Mutational analysis of a minibinder against a Rhizobium DUF309 protein

The binder covers a largely helical surface of a DUF309 family protein from an unclassified Rhizobium, where aromatic and aliphatic side chains lie among acidic ones, bordered by loops near the C-terminus.

Target sequence: MEPVLPTLDSDEFAWGADLFNHGYYWEAHEAWEGIWHVAERGTALRTLLKGLILLSAAGVKTREGKRAPALRHAGRAAGLFRQLSQIPHDAFSQALGMSLTTLADRAEASARAAPVLRMTTPGQPEPVYDFILGDPLSFAP

Starting 77-residue minibinder: MDELRRKMYEVGKLILRLVKKYSGKAREYAQEALLIRFEMRKKVKSMPEEKQIEVFEEALKVIEELLEKAEEEVKKQ

Backbone model:
């Protein structure tokens, strides 16, 4: 298994999604960036990964209360997802648990709705997005 | 290396579940395991691939010990 596999089936892609779903946005960004670096340039997968990386960055900025950067990153992510949605990518929609258009809309809506910084229990980052990437059953305990 | 990555992913899933669902010492052990995993990932980024295996194996051993402790605490709850 020679590649550090830039595939939707890879454990590292799934790990990025698990981290994102639990609110560990910096770490999700790093996980997906590792795959992105080895993904072949010009492929739809590389574009998807860039979108996910930007979505994670928007989550970081939202957590920091930095609304303008959050909106910029979410907007860039949404743009990439919409670019991809011009061609069917059933494997992407299946891996993400939603259409690319829906993901784009939710990314922007979440950044626009980003609240005042929340008080959270230490060690329990509260997710800023109201959706789950992937299968909701694999996210549940 | 693929098997090692798969094992690390499986323990990562358990860590996140424990951190989300439980409190007290169980969560503390799981949080410690998560921190080790995060630090391991940062460390290996600057290493040749053969050295990465050693770091993965060492981290996995420590993580598994912490998760065993976490699960013992879960049984008390």
């Amino acid at each position: 298994m020679e590649p550090v596999l830039p595939t939707l089936d890879s454990d590292e892609f799934a790990w990025g999604a698990d981290l994102f779903n639990h609110g560990y946005y910096w770490e999700a960004h790093e996980a997906w960036e590792g795959i992105w670096h080895v993904a072949e340039r010009g492929t739809a997968l590389r574009t998807l990964l860039k979108g996910l990386i930007l979505l994670s960055a928007a989550g970081v900025k939202t957590r920091e209360g930095k609304r303008a950067p959050a909106l910029r990153h979410a907007g860039r992510a949404a743009g990439l997802f919409r670019q991809l949605s011009q061609i069917p990518h059933d494997a992407f929609s299946q891996a993400l648990g939603m259409s690319l258009t829906t993901l784009a809309d939710r990314a922007e809506a979440s950044a626009r709705a980003a609240p005042v910084l929340r008080m959270t229990t230490p060690g329990q980052p509260e997710p800023v997005y109201d959706f789950i990437l992937g299968d909701p059953l694999s996210f549940a305990p | 290396m693929d098997e090692l990555r798969r094992k690390m992913y499986e323990v990562g899933k358990l860590i996140l579940r424990l951190v989300k669902k439980y409190s007290g010492k169980a969560r503390e052990y799981a949080q410690e395991a998560l921190l080790i995993r995060f630090e391991m990932r940062k460390k290996v980024k600057s290493m040749p691939e053969e050295k990465q295996i050693e770091v993965f194996e060492e981290a996995l051993k420590v993580i598994e010990e912490l998760l065993e402790k976490a699960e013992e605490e879960v049984k008390k709850q």

Binder helix 1 initially lies against target W15, D18 and H22 and reaches F139 and P141, while helix 2 meets target E12, W15, L19, Y24 and E27. All structures and binding outcomes here are computed, not measured. Each variant is made from, and compared with, the best design so far, called the template.

1. R to Q at position 6 with R to Q at position 37 is computed to be favorable. Binder Q6 still grazes target D11, and Q37 keeps the packing against target W15, which binder R41 now joins. A shorter, neutral residue at 37 may make room for R41, although neither mutation is isolated. Both enter the template.

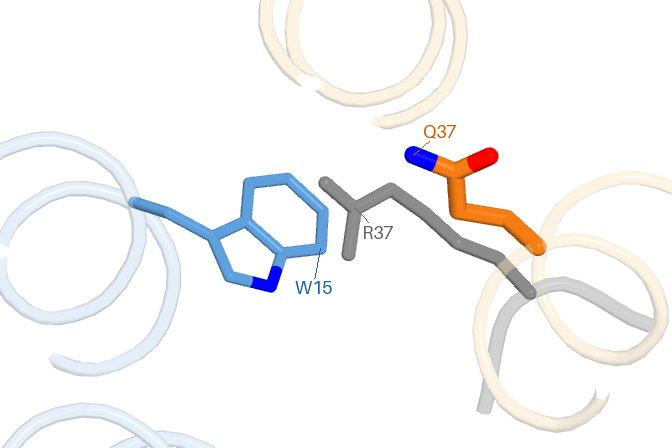
R to Q at position 37 beside target W15, with the old side chain gray, the new one orange and target residues blue. Only one of the repeated predictions is pictured each time, with dashes for its possible hydrogen bonds; a bond that most other predictions lack is treated as absent in the text.

2. With R to D at position 27, predicted affinity falls sharply. Binder R27, on helix 2, hydrogen-bonds to target Q124, whereas the variant cannot be placed reliably. Aspartate is probably too short for this loop contact and cannot replace arginine as a donor. R27 stays.

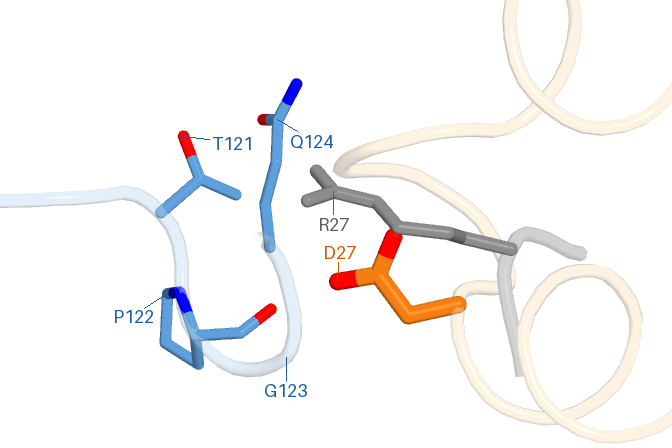
R to D at position 27, overlaid on the template pose near target T121 to Q124.

3. The combination of L to S at position 16, L to E at position 34 and E to N at position 49 comes out far behind in the prediction. Binder L16 normally nestles among target W15, D18, L19, H22 and Y24, and binder L34 also meets Y24. No dependable complex emerges, plausibly because polar replacements weaken this hydrophobic patch. The template stands.

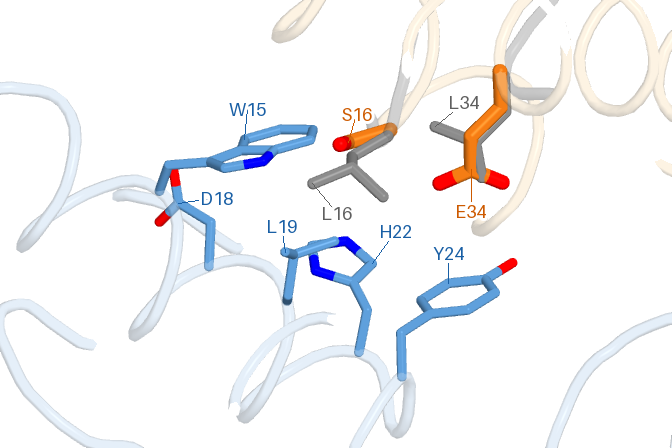
L to S at position 16 and L to E at position 34, overlaid on the template pose near target W15 and Y24.

4. Y to F at position 9 with Q to E at position 31 is computed to be strongly unfavorable. Lacking a hydroxyl, binder F9 loses the hydrogen bond to target D18, and its packing moves from target A14 to E12. Binder E31 loses the bond to the target G123 backbone. Either loss could matter, and neither mutation is kept.

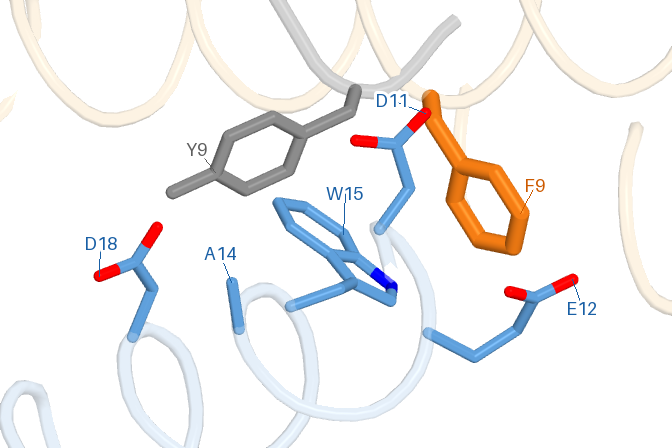
Y to F at position 9 among target D11, E12, A14, W15 and D18.

5. For L to Y at position 34 with K to R at position 45, predicted affinity falls steeply. In the template, binder L34 rests on target Y24, while binder K45 only brushes target M1 and E30. The variant's placement is uncertain. Tyrosine may be too bulky here, but the mutations are not separated, and both are dropped.

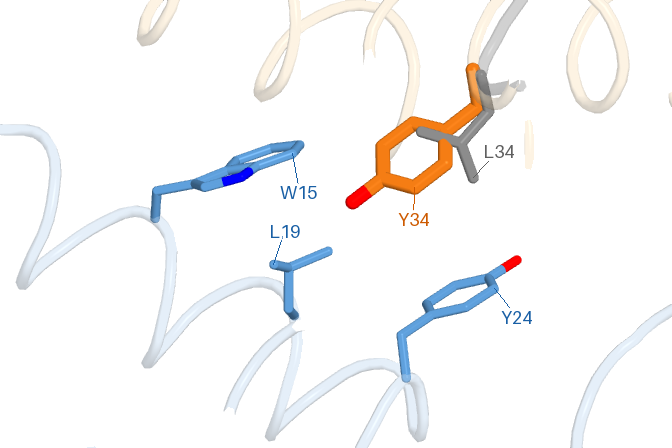
L to Y at position 34, overlaid on the template pose near target W15, L19 and Y24.

6. Alone, Q to E at position 31 comes out far behind in the prediction. Hydrogen bonding and packing with target G123 give way to marginal contact with the loop, probably because glutamate lacks the amide donor. This mutation could thus account for variant 4 without any effect of binder F9. Q31 is retained.

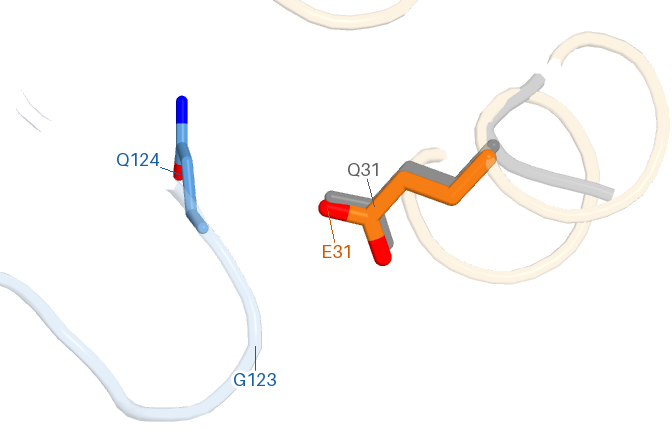
Q to E at position 31 beside target G123 and Q124.

7. Together, Q to F at position 6, L to Y at position 16 and S to P at position 46 are computed to be highly unfavorable. Binder Q6 and S46 hardly reach the target, whereas L16 is closely surrounded. Tyrosine may crowd that site, or proline may distort helix 2. The variant has no trustworthy pose and is discarded.

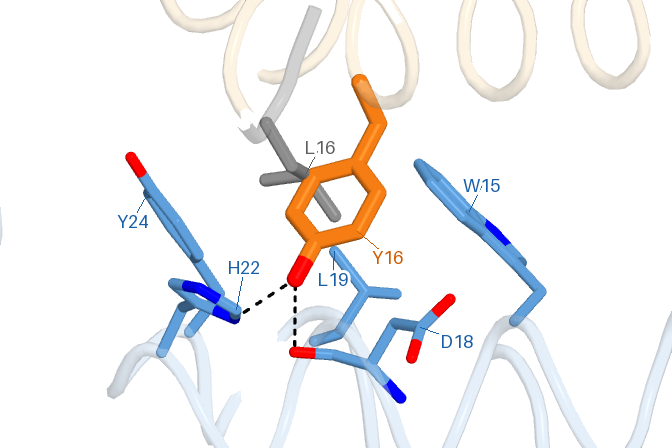
L to Y at position 16 among target W15, D18, L19, H22 and Y24.

8. With E to K at position 10 and E to K at position 49, predicted affinity rises. Neither lysine makes a lasting target contact, but binder E49, on helix 3, no longer presents a negative charge to target E2. Reduced repulsion from an acidic target is a likely explanation. Both mutations are carried forward.

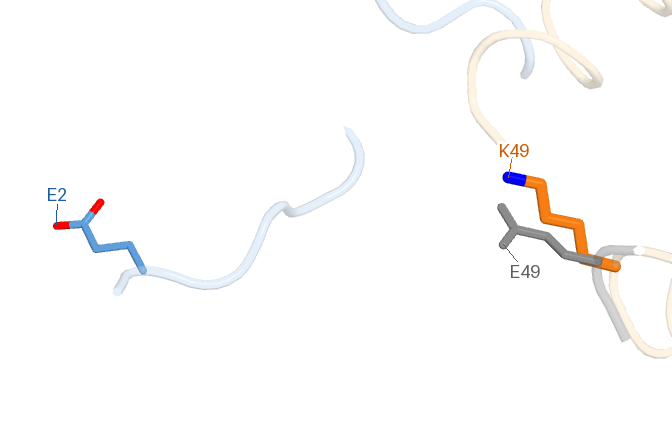
E to K at position 49 near target E2.

9. A variant combining K to R at position 13, K to Y at position 20 and L to Q at position 35 comes out ahead in the prediction. Where the lysines only skim the target, binder R13 forms a salt bridge with target D18 and meets S138, and binder Y20 packs against target H22 and F139. Binder R17 gains a hydrogen bond to the target L137 backbone, while binder Q35 has no stable partner. A closer fit along helix 1 may explain the gain, and all three join the template.

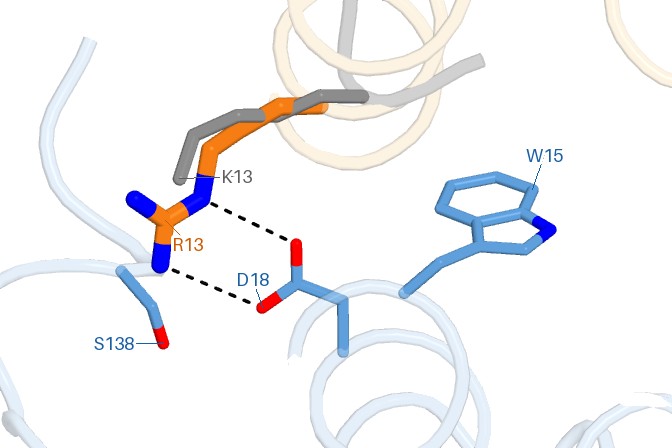
K to R at position 13 beside target W15, D18 and S138.

10. Y to F at position 20 with K to A at position 49 is computed to be unfavorable. Binder F20 keeps target H22 but trades F139 for Y24 and Q124, and contacts with target L137 and S138 disappear. The hydroxyl may help orient the ring, though the lost charge at 49 could also contribute. Neither mutation is adopted.

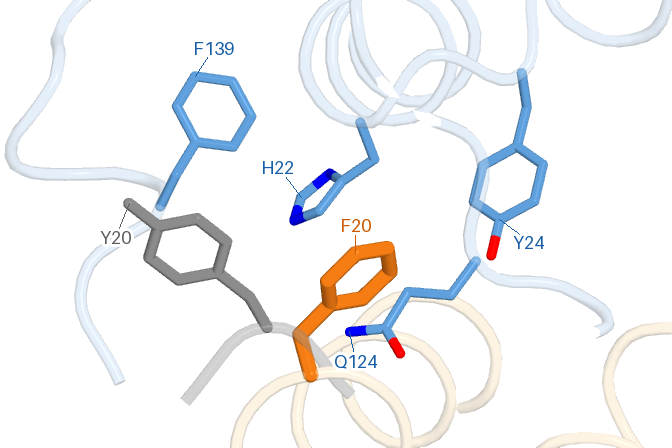
Y to F at position 20 among target H22, Y24, Q124 and F139.

11. After Y to W at position 9 and L to R at position 34, predicted affinity falls. The binder docks differently: its W9 meets target N21, H22 and I132, away from the tyrosine's site, and its R34 lies on target W15 instead of Y24. The larger side chains may not suit the original arrangement. The template is unchanged.

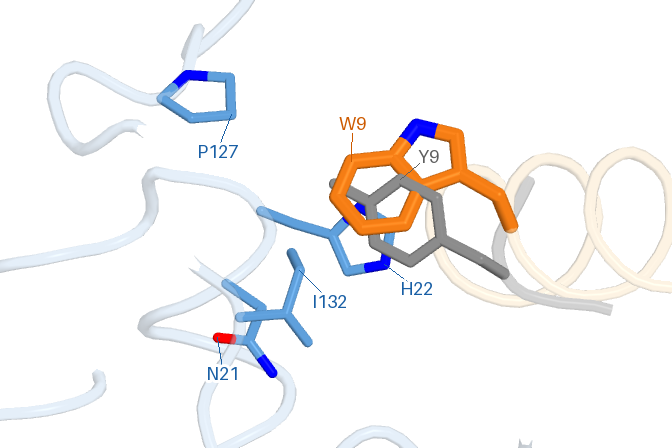
Y to W at position 9 near target N21, H22, P127 and I132, with the template overlaid on the new pose.

12. The set of R to K at position 13, Y to E at position 20 and Q to Y at position 37 comes out behind in the prediction. Binder K13 loses the salt bridge to target D18, and binder E20 replaces aromatic packing with a hydrogen bond to target H22. Since binder Y37 still covers target W15, the helix 1 changes seem the likelier cause. None is kept.

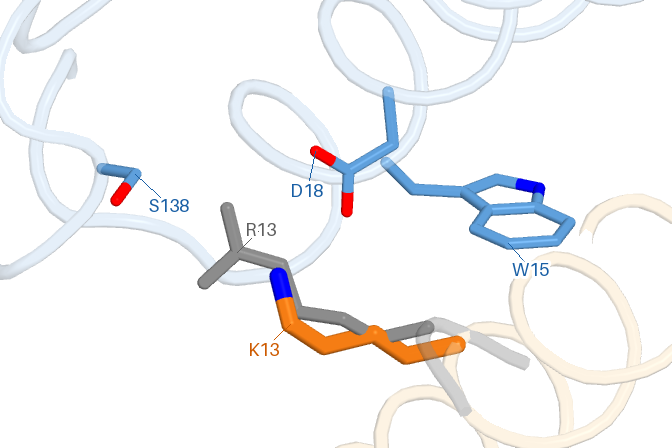
R to K at position 13 beside target W15, D18 and S138.

13. K to E at position 21 with L to F at position 34 is computed to be strongly unfavorable. The original residues lean on target P141 and Y24, respectively, and the variant finds no reliable position. A rigid ring may fit poorly at 34, and added negative charge may repel the target. Both are set aside.

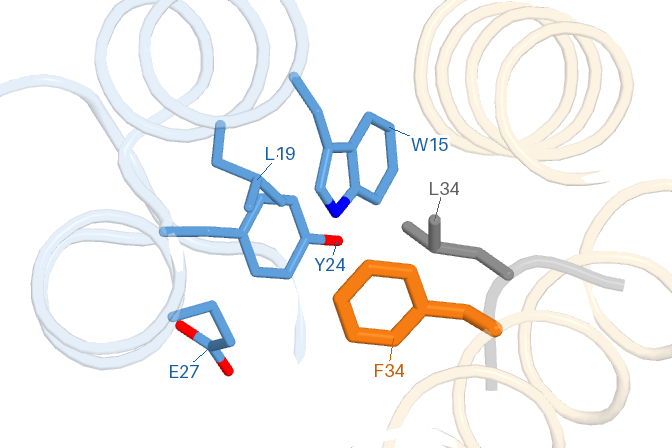
L to F at position 34 among target W15, L19, Y24 and E27.

14. With R to I at position 5 and Y to F at position 9, predicted affinity falls markedly. Binder I5 gives up a faint contact with target D11, binder F9 again lacks the bond to target D18, and contacts with target L137 to F139 are lost. This suggests a role for the hydroxyl without isolating it. The template holds.

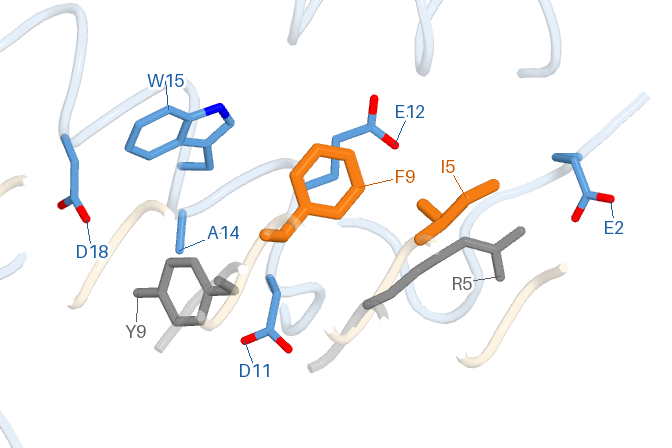
Y to F at position 9 and R to I at position 5 near target D11, W15 and D18.

15. Combined, Y to H at position 9, L to Y at position 16 and R to Q at position 41 come out far behind in the prediction. They replace a hydrogen-bond partner of target D18, the central leucine and the salt-bridge partner of target E12. Without a credible pose, the cause remains unresolved, and the variant is dropped.

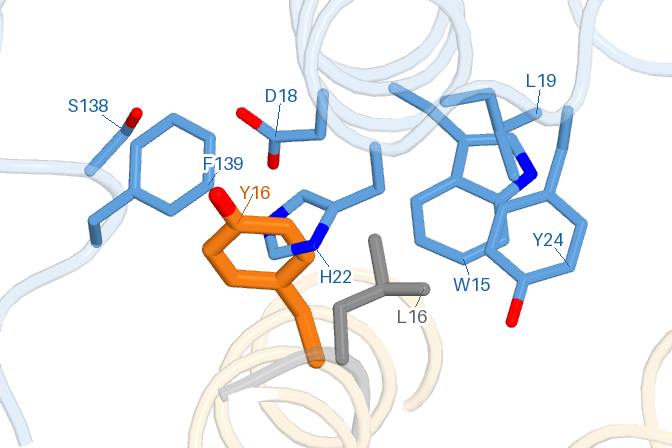
L to Y at position 16, overlaid on the template pose near target W15, H22 and Y24.

16. R to Q at position 13 with L to E at position 34 is computed to be very unfavorable. Glutamine cannot form the salt bridge to target D18, and glutamate puts a charge where leucine covers target Y24. Both plausibly suit this acidic surface poorly, though the variant's geometry is uncertain. Neither is retained.

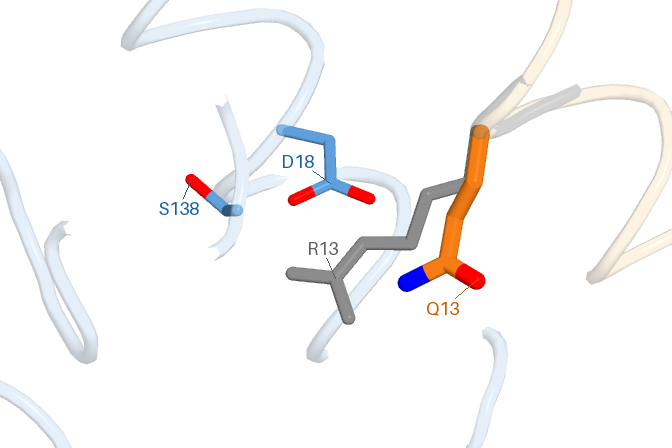
R to Q at position 13, overlaid on the template pose near target D18 and S138.

17. For R to M at position 5, G to L at position 12 and L to V at position 34, predicted affinity falls sharply. The binder shifts, with its L12 against target W15 and its V34 against target W15, L19 and E27. Binder Y9 loses its bond to target D18, so the added packing may come at the cost of displacing helix 1. The template remains.

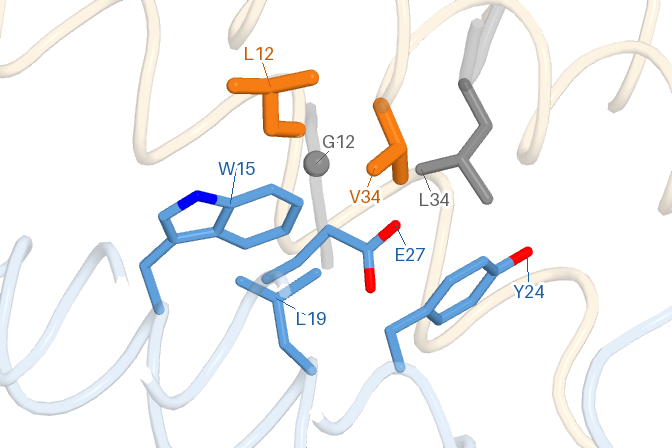
L to V at position 34 and G to L at position 12 near target W15, L19, Y24 and E27.

18. R to Y at position 17 comes out ahead in the prediction. Hydrogen bonds to the backbone of target L137 and A140 give way to packing against F139, A140 and P141, although binder K21 loses contact with that proline. An aromatic ring apparently suits this nonpolar tail better. Y17 enters the template.

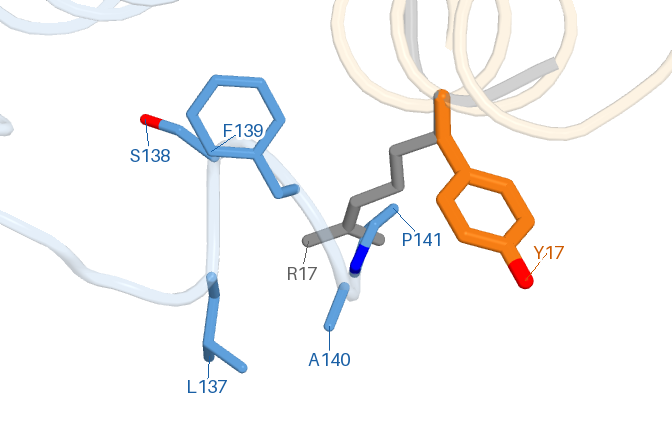
R to Y at position 17 beside target L137 to P141.

19. L to M at position 16 with L to I at position 34 is computed to be strongly unfavorable. Both template leucines touch target Y24, and the variant cannot be docked with confidence. Because the replacements remain hydrophobic, shape seems to matter at one or both positions. The leucines stay.

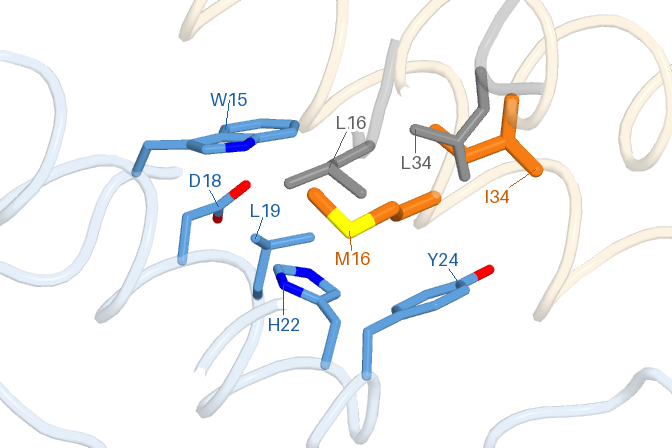
L to M at position 16 and L to I at position 34 near target W15, L19 and Y24.

Variant 18 is the best design overall and comes out far ahead of the start in the prediction, with a confidently modelled interface. It carries the new residues Q6, K10, R13, Y17, Y20, Q35, Q37 and K49.

Final sequence: MDELRQKMYKVGRLILYLVYKYSGKAREYAQEALQIQFEMRKKVKSMPKEKQIEVFEEALKVIEELLEKAEEEVKKQ

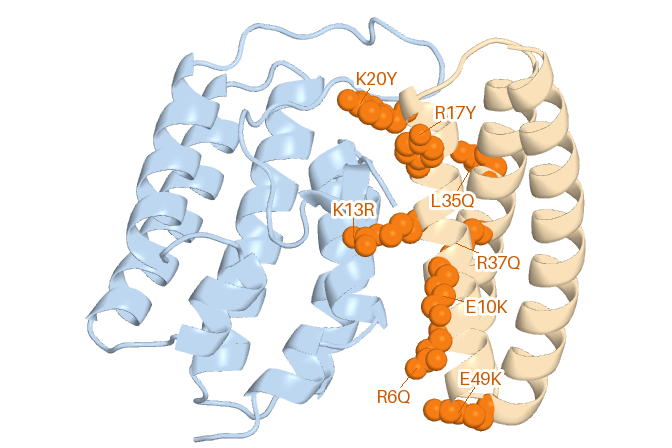
The final complex, with the target pale blue, the binder pale orange and side chains that differ from the start as orange spheres.

The predictions favor leucine at binder positions 16 and 34, covering the target patch around W15, L19 and Y24 together with binder Q37 and F38. Every variant replacing either leucine falls behind, though always with accompanying mutations. Toward the target's tail, tyrosine is favored at binder 17 and, less directly, at 20.

Around this center, the predictions favor donors and positive charges. In the final model, binder Y9 hydrogen-bonds to target D18, binder R13 pairs with target D18 and D135, and binder R41 and K45 pair with target E12 and E30, respectively. Binder R27 and Q31 are best retained for the target loop at G123 and Q124, since an acidic replacement at either is enough for a large predicted loss. The combined variants also argue against replacing binder Y9, adding bulk at position 12, or changing shape or polarity at 16 and 34.